The starting design was a 116-residue nanobody directed at isoleucine–tRNA ligase from Eubacteriales, possibly a single domain of the enzyme.

Target sequence: MVLGPEDVLVSTGKADGFVAATDNDTIVVLDTKLTPELIDEGFVRELISKVQTMRKEAGFEVSDHIALSYDGSAKIEEIFSRFGDEILSETLGETLTKGAVGYTKDWDVNKESVTLGVEKR

Starting nanobody: QVQLQESGGGLVQPGGSLRLSCAASGDISRLYSSGWYRQSPGKQRELVATITRGGIIIHVYSVKGRFTISRENAKNAWYLQMNSLKPEDTGVYYCHAYLSRYSDSWGQGTQVTVSS

The two are predicted to dock like this:
């Protein structure tokens, strides 16, 4: 059986930390082991996604800038402390404060509880 | 490895002011964050204020308008100016920095006591 270039991996070795895909005469093996770096990137991506959702729910325009606030576990605080610049840049945030205010919503991000708050600027 | 040392703690009456200093043993210009945490009696250590690499200031809501964090890269130091101090601000204050995505450093702590 020969798989074409458009074929995608249909099985996964997530329990083993590897997944494999193949086409014609090439085999690609991916390491799926979660490192601390990948876990932190996951938190950042999820927080950005949740803030973007909240902007829409609050009725903000795509180009509106916001004040972002949060409350959460020690891990959530760590992520905002280390990656707040990136999170604000991706969400048009101008300020970041611990202590959720404005339009607020509770979220579960990778098993960490967080309350996010957005206010239009 | 960057070693951190706090100074400036002490006893002060309510309404008073203190300025905490954090001296770093090396170049701080590339730190991921430079900040202050505190641990009040019977409570978990909590963020007070931090400066991100891009210069964004994060502070806990309860100190907004009263505490100001600042940073002097040329002196490898950052500071916490604490005004309008309240008994609730009593605790051990620690400076903290993320040195990279995956490593951090803590100071030893300085006691701040706000009492009449």
């Amino acid at each position: 059986m020969v798989l074409g270039p458009e074929d995608v991996l249909v099985s996964t070795g997530k329990a083993d930390g590897f997944v494999a895909a193949t086409d014609n005469d090439t085999i690609v093996v991916l390491d799926t082991k979660l490192t601390p770096e990948l876990i932190d990137e996951g938190f950042v991506r999820e927080l950005i996604s949740k803030v973007q959702t909240m902007r829409k729910e609050a009725g903000f325009e795509v180009s509106d800038h916001i004040a972002l606030s949060y409350d959460g576990s020690a891990k959530i605080e760590e992520i905002f402390s280390r990656f707040g610049d990136e999170i604000l840049s991706e969400t048009l945030g101008e300020t970041l404060t611990k202590g959720a205010v404005g339009y607020t919503k509770d979220w579960d991000v990778n098993k960490e509880s967080v309350t996010l708050g957005v206010e239009k600027r | 490895q960057v070693q951190l040392q706090e100074s400036g703690g002490g006893l002060v009456q309510p309404g008073g002011s203190l300025r905490l200093s954090c001296a770093a043993s090396g170049d701080i210009s590339r730190l991921y964050s430079s900040g202050w945490y505190r641990q009040s009696p019977g409570k978990q250590r909590e963020l007070v204020a931090t400066i991100t690499r891009g210069g964004i200031i994060i502070h806990v809501y309860s100190v907004k308008g009263r505490f100001t964090i600042s940073r002097e890269n040329a002196k490898n130091a950052w500071y916490l100016q604490m005004n309008s101090l309240k008994p609730e601000d009593t605790g051990v204050y620690y400076c903290h920095a993320y040195l990279s995505r995956y490593s951090d450093s803590w100071g030893q702590g300085t006691q701040v006591t706000v009492s009449s």

All structures and binding changes here were computed by a model assessing predicted interfaces; none was measured. Numbering is sequential along each chain, with no antibody scheme.

The nanobody's CDR2 lay across the target's helical Asp85 and Leu88 and its strand residues Tyr70 and Leu96. Binder His59 and Tyr61 made backbone hydrogen bonds with target Lys98, while CDR3 reached the target helices around Arg82 and Glu37. Each round mutated the best nanobody so far, the working design.

## Round 1

Y102E replaced a CDR3 tyrosine that rested against target Pro36 and Glu37. The variant was predicted to be the stronger binder and became the working design. Glu102 kept the Pro36 contact but not the one with Glu37, so the aromatic ring seemed dispensable, though the contacts did not explain the gain.

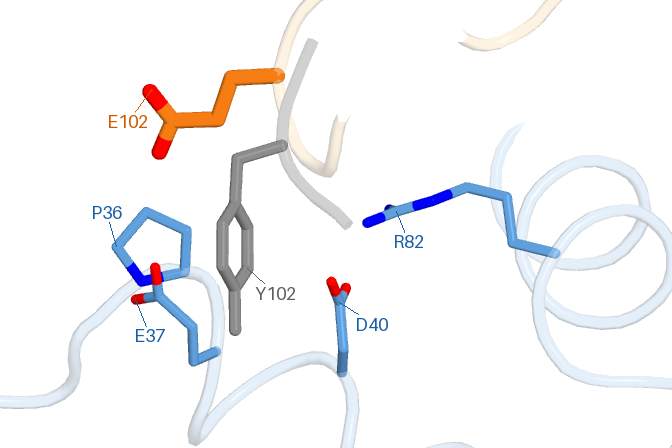
Y102E, with the old side chain gray, the new one orange, and target Pro36, Glu37, Asp40 and Arg82 blue. In every panel, a dashed line is a polar contact in that particular model; the text goes by what most predictions agree on, which may be fewer bonds.

## Round 2

S100L and E102D changed CDR3, where Ser100 grazed target Arg82 and Glu102 touched Pro36. With both made, the binder was expected to grip more tightly, and both were kept.

Leu100 found no stable partner, and Asp102 sat near the like-charged target Glu78. Binder Ser33 gained contact with target Ser81, while binder Arg101 left Arg82 and Phe83 for a salt bridge with Glu37. That charge pairing may have helped, but neither mutation could be credited separately.

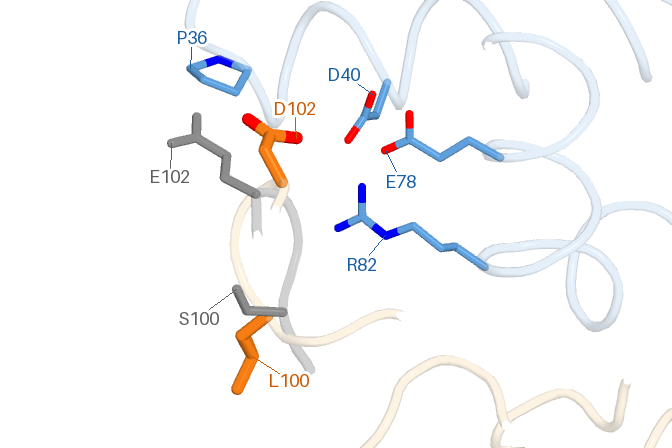
E102D and S100L with target Pro36, Asp40, Glu78 and Arg82.

## Round 3

G55V altered a CDR2 glycine that brushed target Asp85, R101D replaced the arginine paired with Glu37, and D102N neutralized the aspartate near Glu78. The computed outcome was strongly negative for binding, and the set was dropped. The model could not place the variant reliably. An acid facing Glu37 was one plausible cause among the three changes.

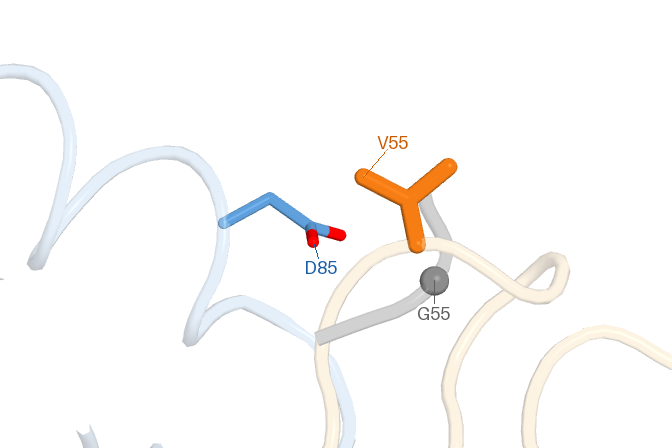
G55V laid onto the earlier design's pose, with target Asp85.

## Round 4

I58N changed a CDR2 isoleucine nestled against target Tyr70, Leu96 and Thr97. With it came R101K at the Glu37 salt bridge and D102V near Glu78. Judged against the working design, the predicted hold was far looser, and none was kept. No dependable pose emerged. A polar amide may have suited the largely hydrophobic patch poorly, though it was not tested alone.

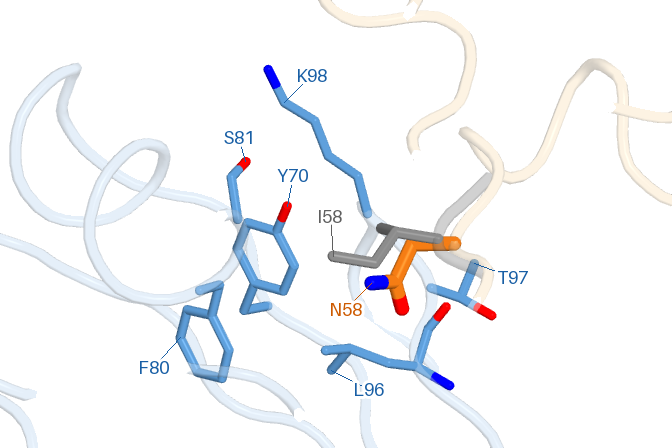
I58N laid onto the earlier design's pose, with target Tyr70, Phe80 and Leu96.

## Round 5

Y32F removed the hydroxyl from a CDR1 tyrosine lying against target Arg82 and Phe83. G54L replaced a CDR2 glycine whose backbone hydrogen-bonded to Asp85. The pair was a large predicted loss for binding and was discarded. Its placement was uncertain. Leucine may have disturbed a backbone shape that glycine allowed, but Y32F could also have contributed.

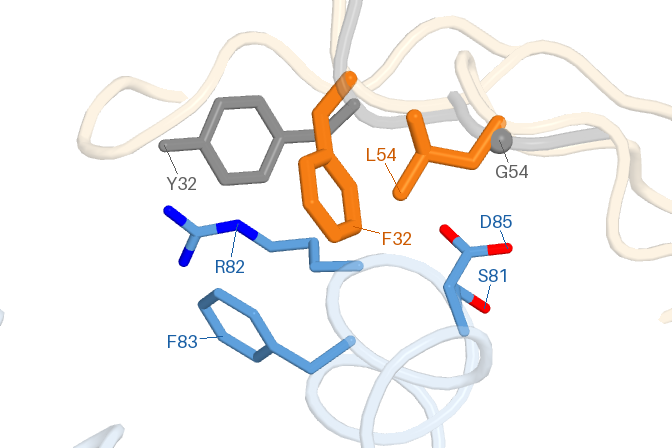
Y32F and G54L laid onto the earlier design's pose, with target Arg82, Phe83 and Asp85.

## Round 6

I58Y put an aromatic ring where isoleucine met target Tyr70, Leu96 and Thr97. In a word, the prediction was worse, and by a wide margin, so Ile58 stayed. The model found no convincing arrangement, possibly because tyrosine fitted poorly between the target's helix and strands.

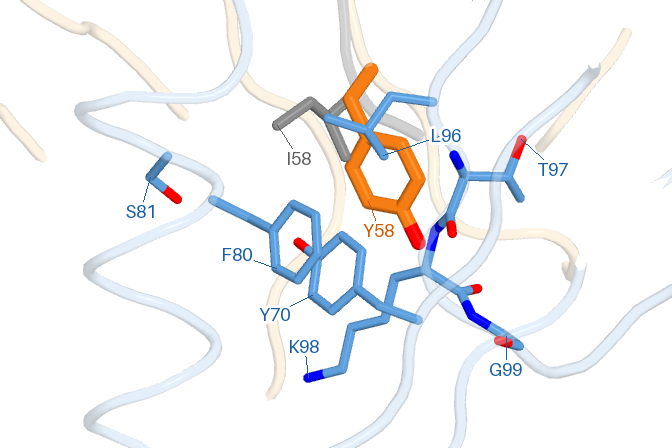
I58Y laid onto the earlier design's pose, with target Tyr70, Phe80 and Leu96.

## Round 7

S33D changed the CDR1 serine touching target Ser81, G54Y the glycine bonded to Asp85, and R101K the partner of Glu37. This variant was modelled as a much weaker binder and set aside. It had no trustworthy pose. Bulk at position 54 and lysine at 101 had each appeared in an earlier loss, but neither was isolated.

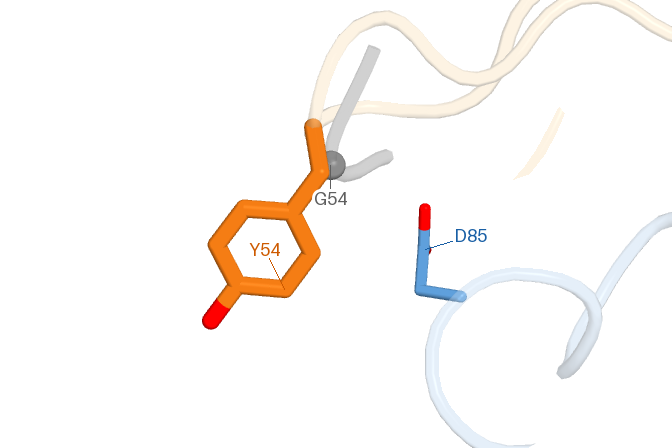
G54Y laid onto the earlier design's pose, with target Asp85.

## Round 8

I58L swapped the isoleucine against target Tyr70, Leu96 and Thr97 for its isomer. Once it was made, the binder was expected to grip far more loosely, and the working design stood. The complex could not be modelled with confidence. Size and hydrophobicity were unchanged, which suggested sensitivity to branching within this particular loop sequence.

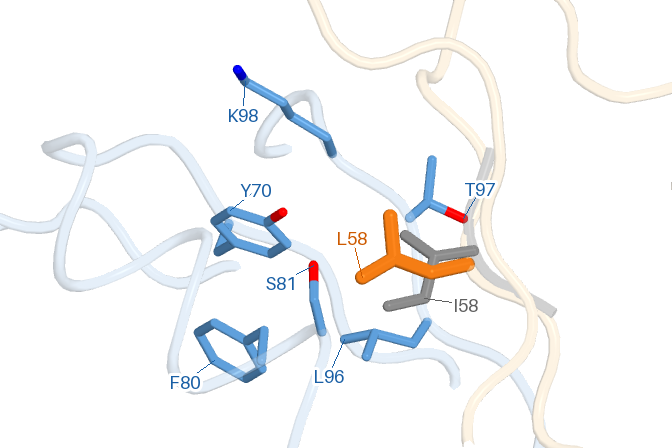
I58L with target Tyr70, Phe80, Leu96 and Lys98.

## Round 9

T52A removed a CDR2 hydroxyl from the threonine hydrogen-bonded to target Asp85. The computed effect on binding was negative, and Thr52 was retained.

Ala52 rested on target Ser81, and binder Gly54 also lost its bond to Asp85. Binder Arg53 gained a salt bridge with Asp85 and contact with Phe83, apparently too little to compensate. Threonine probably helped hold the loop around the carboxylate.

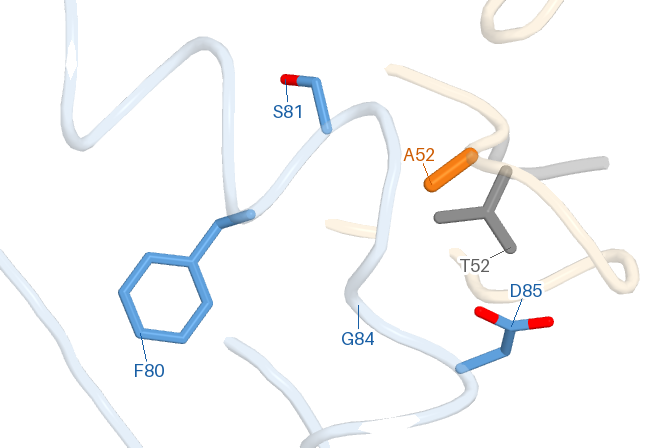
T52A with target Ser81, Gly84 and Asp85.

## Round 10

Y32V shrank the tyrosine against target Arg82 and Phe83, while Y98W enlarged the CDR3 tyrosine against Glu78, Ser81 and Arg82. The predicted hold was much looser than the working design's, and both were dropped. No reliable binding mode appeared. Either change could have spoiled the fit around Arg82.

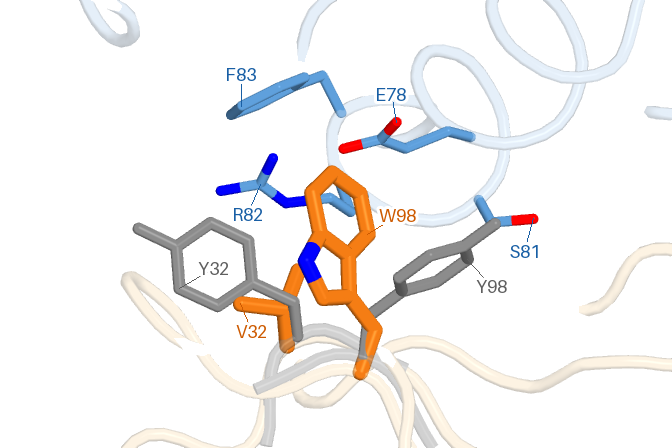
Y98W and Y32V laid onto the earlier design's pose, with target Glu78, Ser81, Arg82 and Phe83.

## Round 11

T52R placed a positive charge where threonine hydrogen-bonded to target Asp85. It was a heavy predicted loss and was not kept. The model could not settle on a pose. Although the charges were complementary, arginine was probably too long to reproduce threonine's close hydrogen bond.

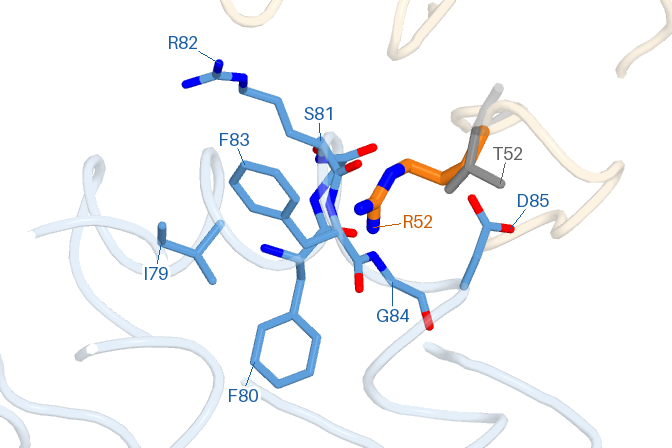
T52R laid onto the earlier design's pose, with target Ser81, Gly84 and Asp85.

## Round 12

I56Y replaced the CDR2 isoleucine lying on target Asp85 and Leu88. The prediction came out far worse, leaving the working design unchanged. Tyr56 touched the same residues, so the contacts did not account for the drop. This helix surface may prefer a compact aliphatic group.

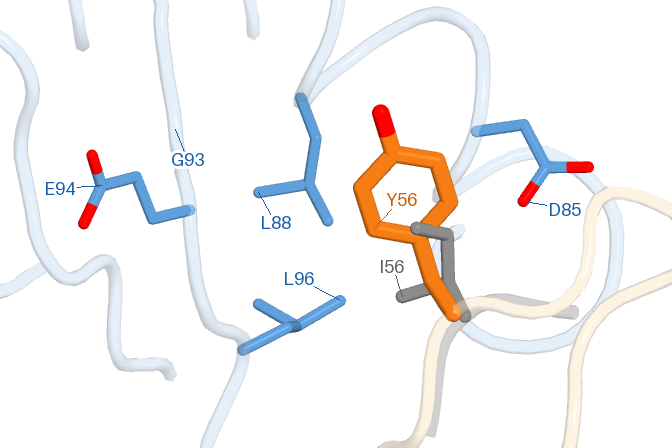
I56Y with target Asp85, Leu88 and Leu96.

## Round 13

I56V, I57T and I58L changed consecutive CDR2 isoleucines. Ile56 lay on target Asp85 and Leu88, Ile57 skimmed Leu96, and Ile58 met Tyr70, Leu96 and Thr97. The variant was predicted to bind more strongly and became the working design.

Val56 added contact with target Gly84, Leu58 added Phe80 and Lys98, and Thr57 still only skimmed Leu96. Binder Thr50 and Thr52 settled against Ser81 and Asp85 respectively, and His59 gained a backbone bond with Leu96, although binder Leu47 lost contact with Lys98. Since I58L alone had fared badly, the smaller neighbors may have let the loop seat leucine more closely.

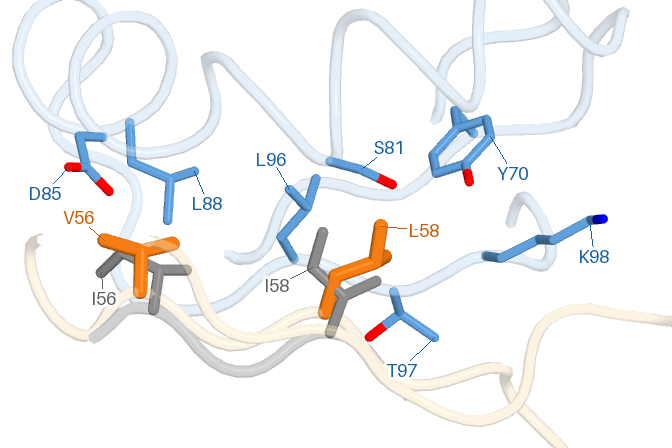
I58L and I56V with target Tyr70, Asp85, Leu88, Leu96 and Lys98.

## Round 14

T50V changed the CDR2 threonine against target Ser81, L58Y the leucine in the Tyr70 and Phe80 patch, and R101Y the arginine touching Pro36 and paired with Glu37. Together they were expected to loosen the grip greatly, and all were discarded. The pose was unresolved. Tyrosine at 58 had already done poorly alone, and Tyr101 could not form a salt bridge, so several causes were plausible.

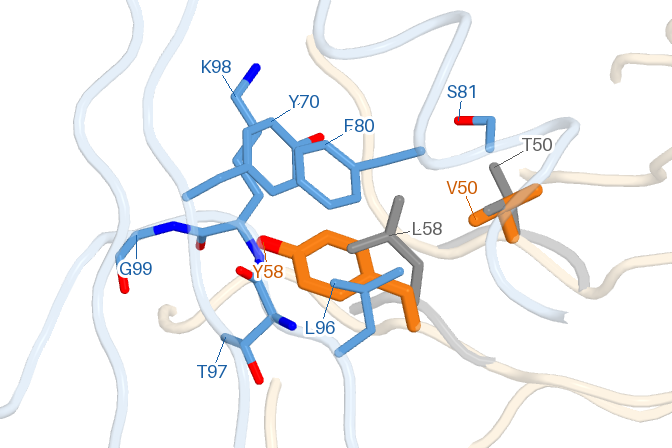
L58Y and T50V laid onto the earlier design's pose, with target Tyr70, Phe80, Ser81 and Leu96.

## Round 15

L100S restored the original serine in place of a leucine with no lasting target contact. The computed outcome was negative for binding, so Leu100 stayed. Ser100 only grazed target Arg82. Direct contacts did not explain the difference; leucine may have helped shape CDR3.

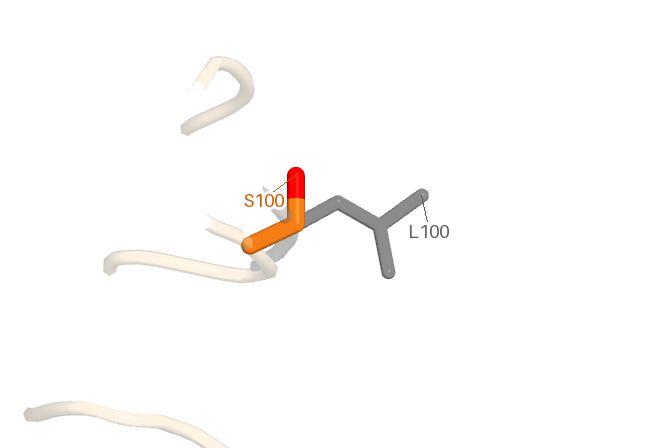
L100S, with no target residue close enough to be drawn.

## Round 16

T52A was applied to the revised CDR2, where Thr52 both pressed against and hydrogen-bonded to target Asp85. The predicted hold was far looser, and the mutation was dropped. This time no credible pose remained, suggesting that the revised loop depended even more on threonine.

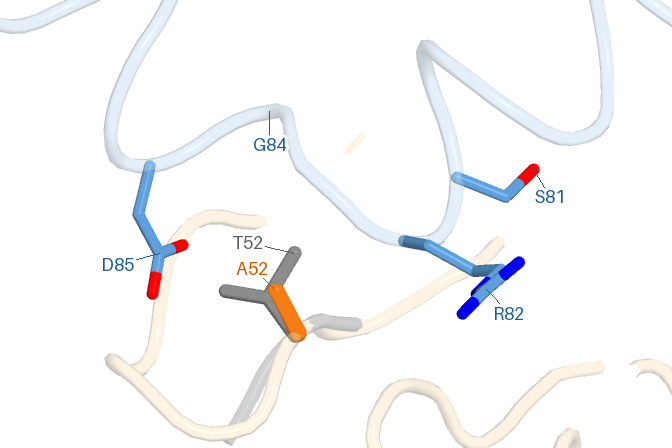
T52A laid onto the earlier design's pose, with target Ser81, Gly84 and Asp85.

## The final design and the target's preferences

The best design came from round 13 and carried I56V, I57T, I58L, S100L and Y102D. It was predicted to bind far better than the start, with a confidently modelled interface.

Final nanobody: QVQLQESGGGLVQPGGSLRLSCAASGDISRLYSSGWYRQSPGKQRELVATITRGGVTLHVYSVKGRFTISRENAKNAWYLQMNSLKPEDTGVYYCHAYLLRDSDSWGQGTQVTVSS

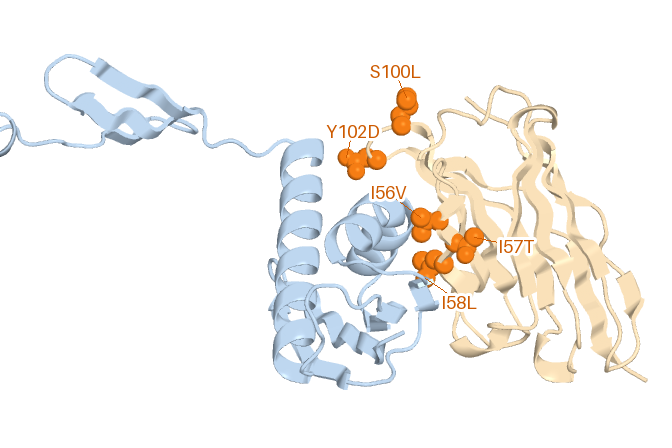
The final complex, with the target pale blue, the binder pale orange, and side chains differing from the start as orange spheres.

The predictions favored a closely fitted CDR2. Binder Thr52 and the Gly54 backbone hydrogen-bonded to target Asp85. Compact aliphatic side chains suited binder position 56, against Leu88, and position 58, against Tyr70, Phe80 and Leu96, with Leu58 favored only alongside Val56 and Thr57. Binder His59 and Tyr61 paired backbone to backbone with the target strand at Leu96 and Lys98.

Beyond CDR2, the best model kept binder Tyr32 and Tyr98 against target Arg82, and Arg101 paired with Glu37. Position 100 favored leucine over serine, and an acid was accepted at 102 despite nearby target Glu78.

The predictions argued against alanine or arginine at binder position 52 and tyrosine at 56 or 58. Replacing Tyr32, Gly54, Tyr98 or Arg101 also looked risky, though those were only ever changed in combination with other mutations.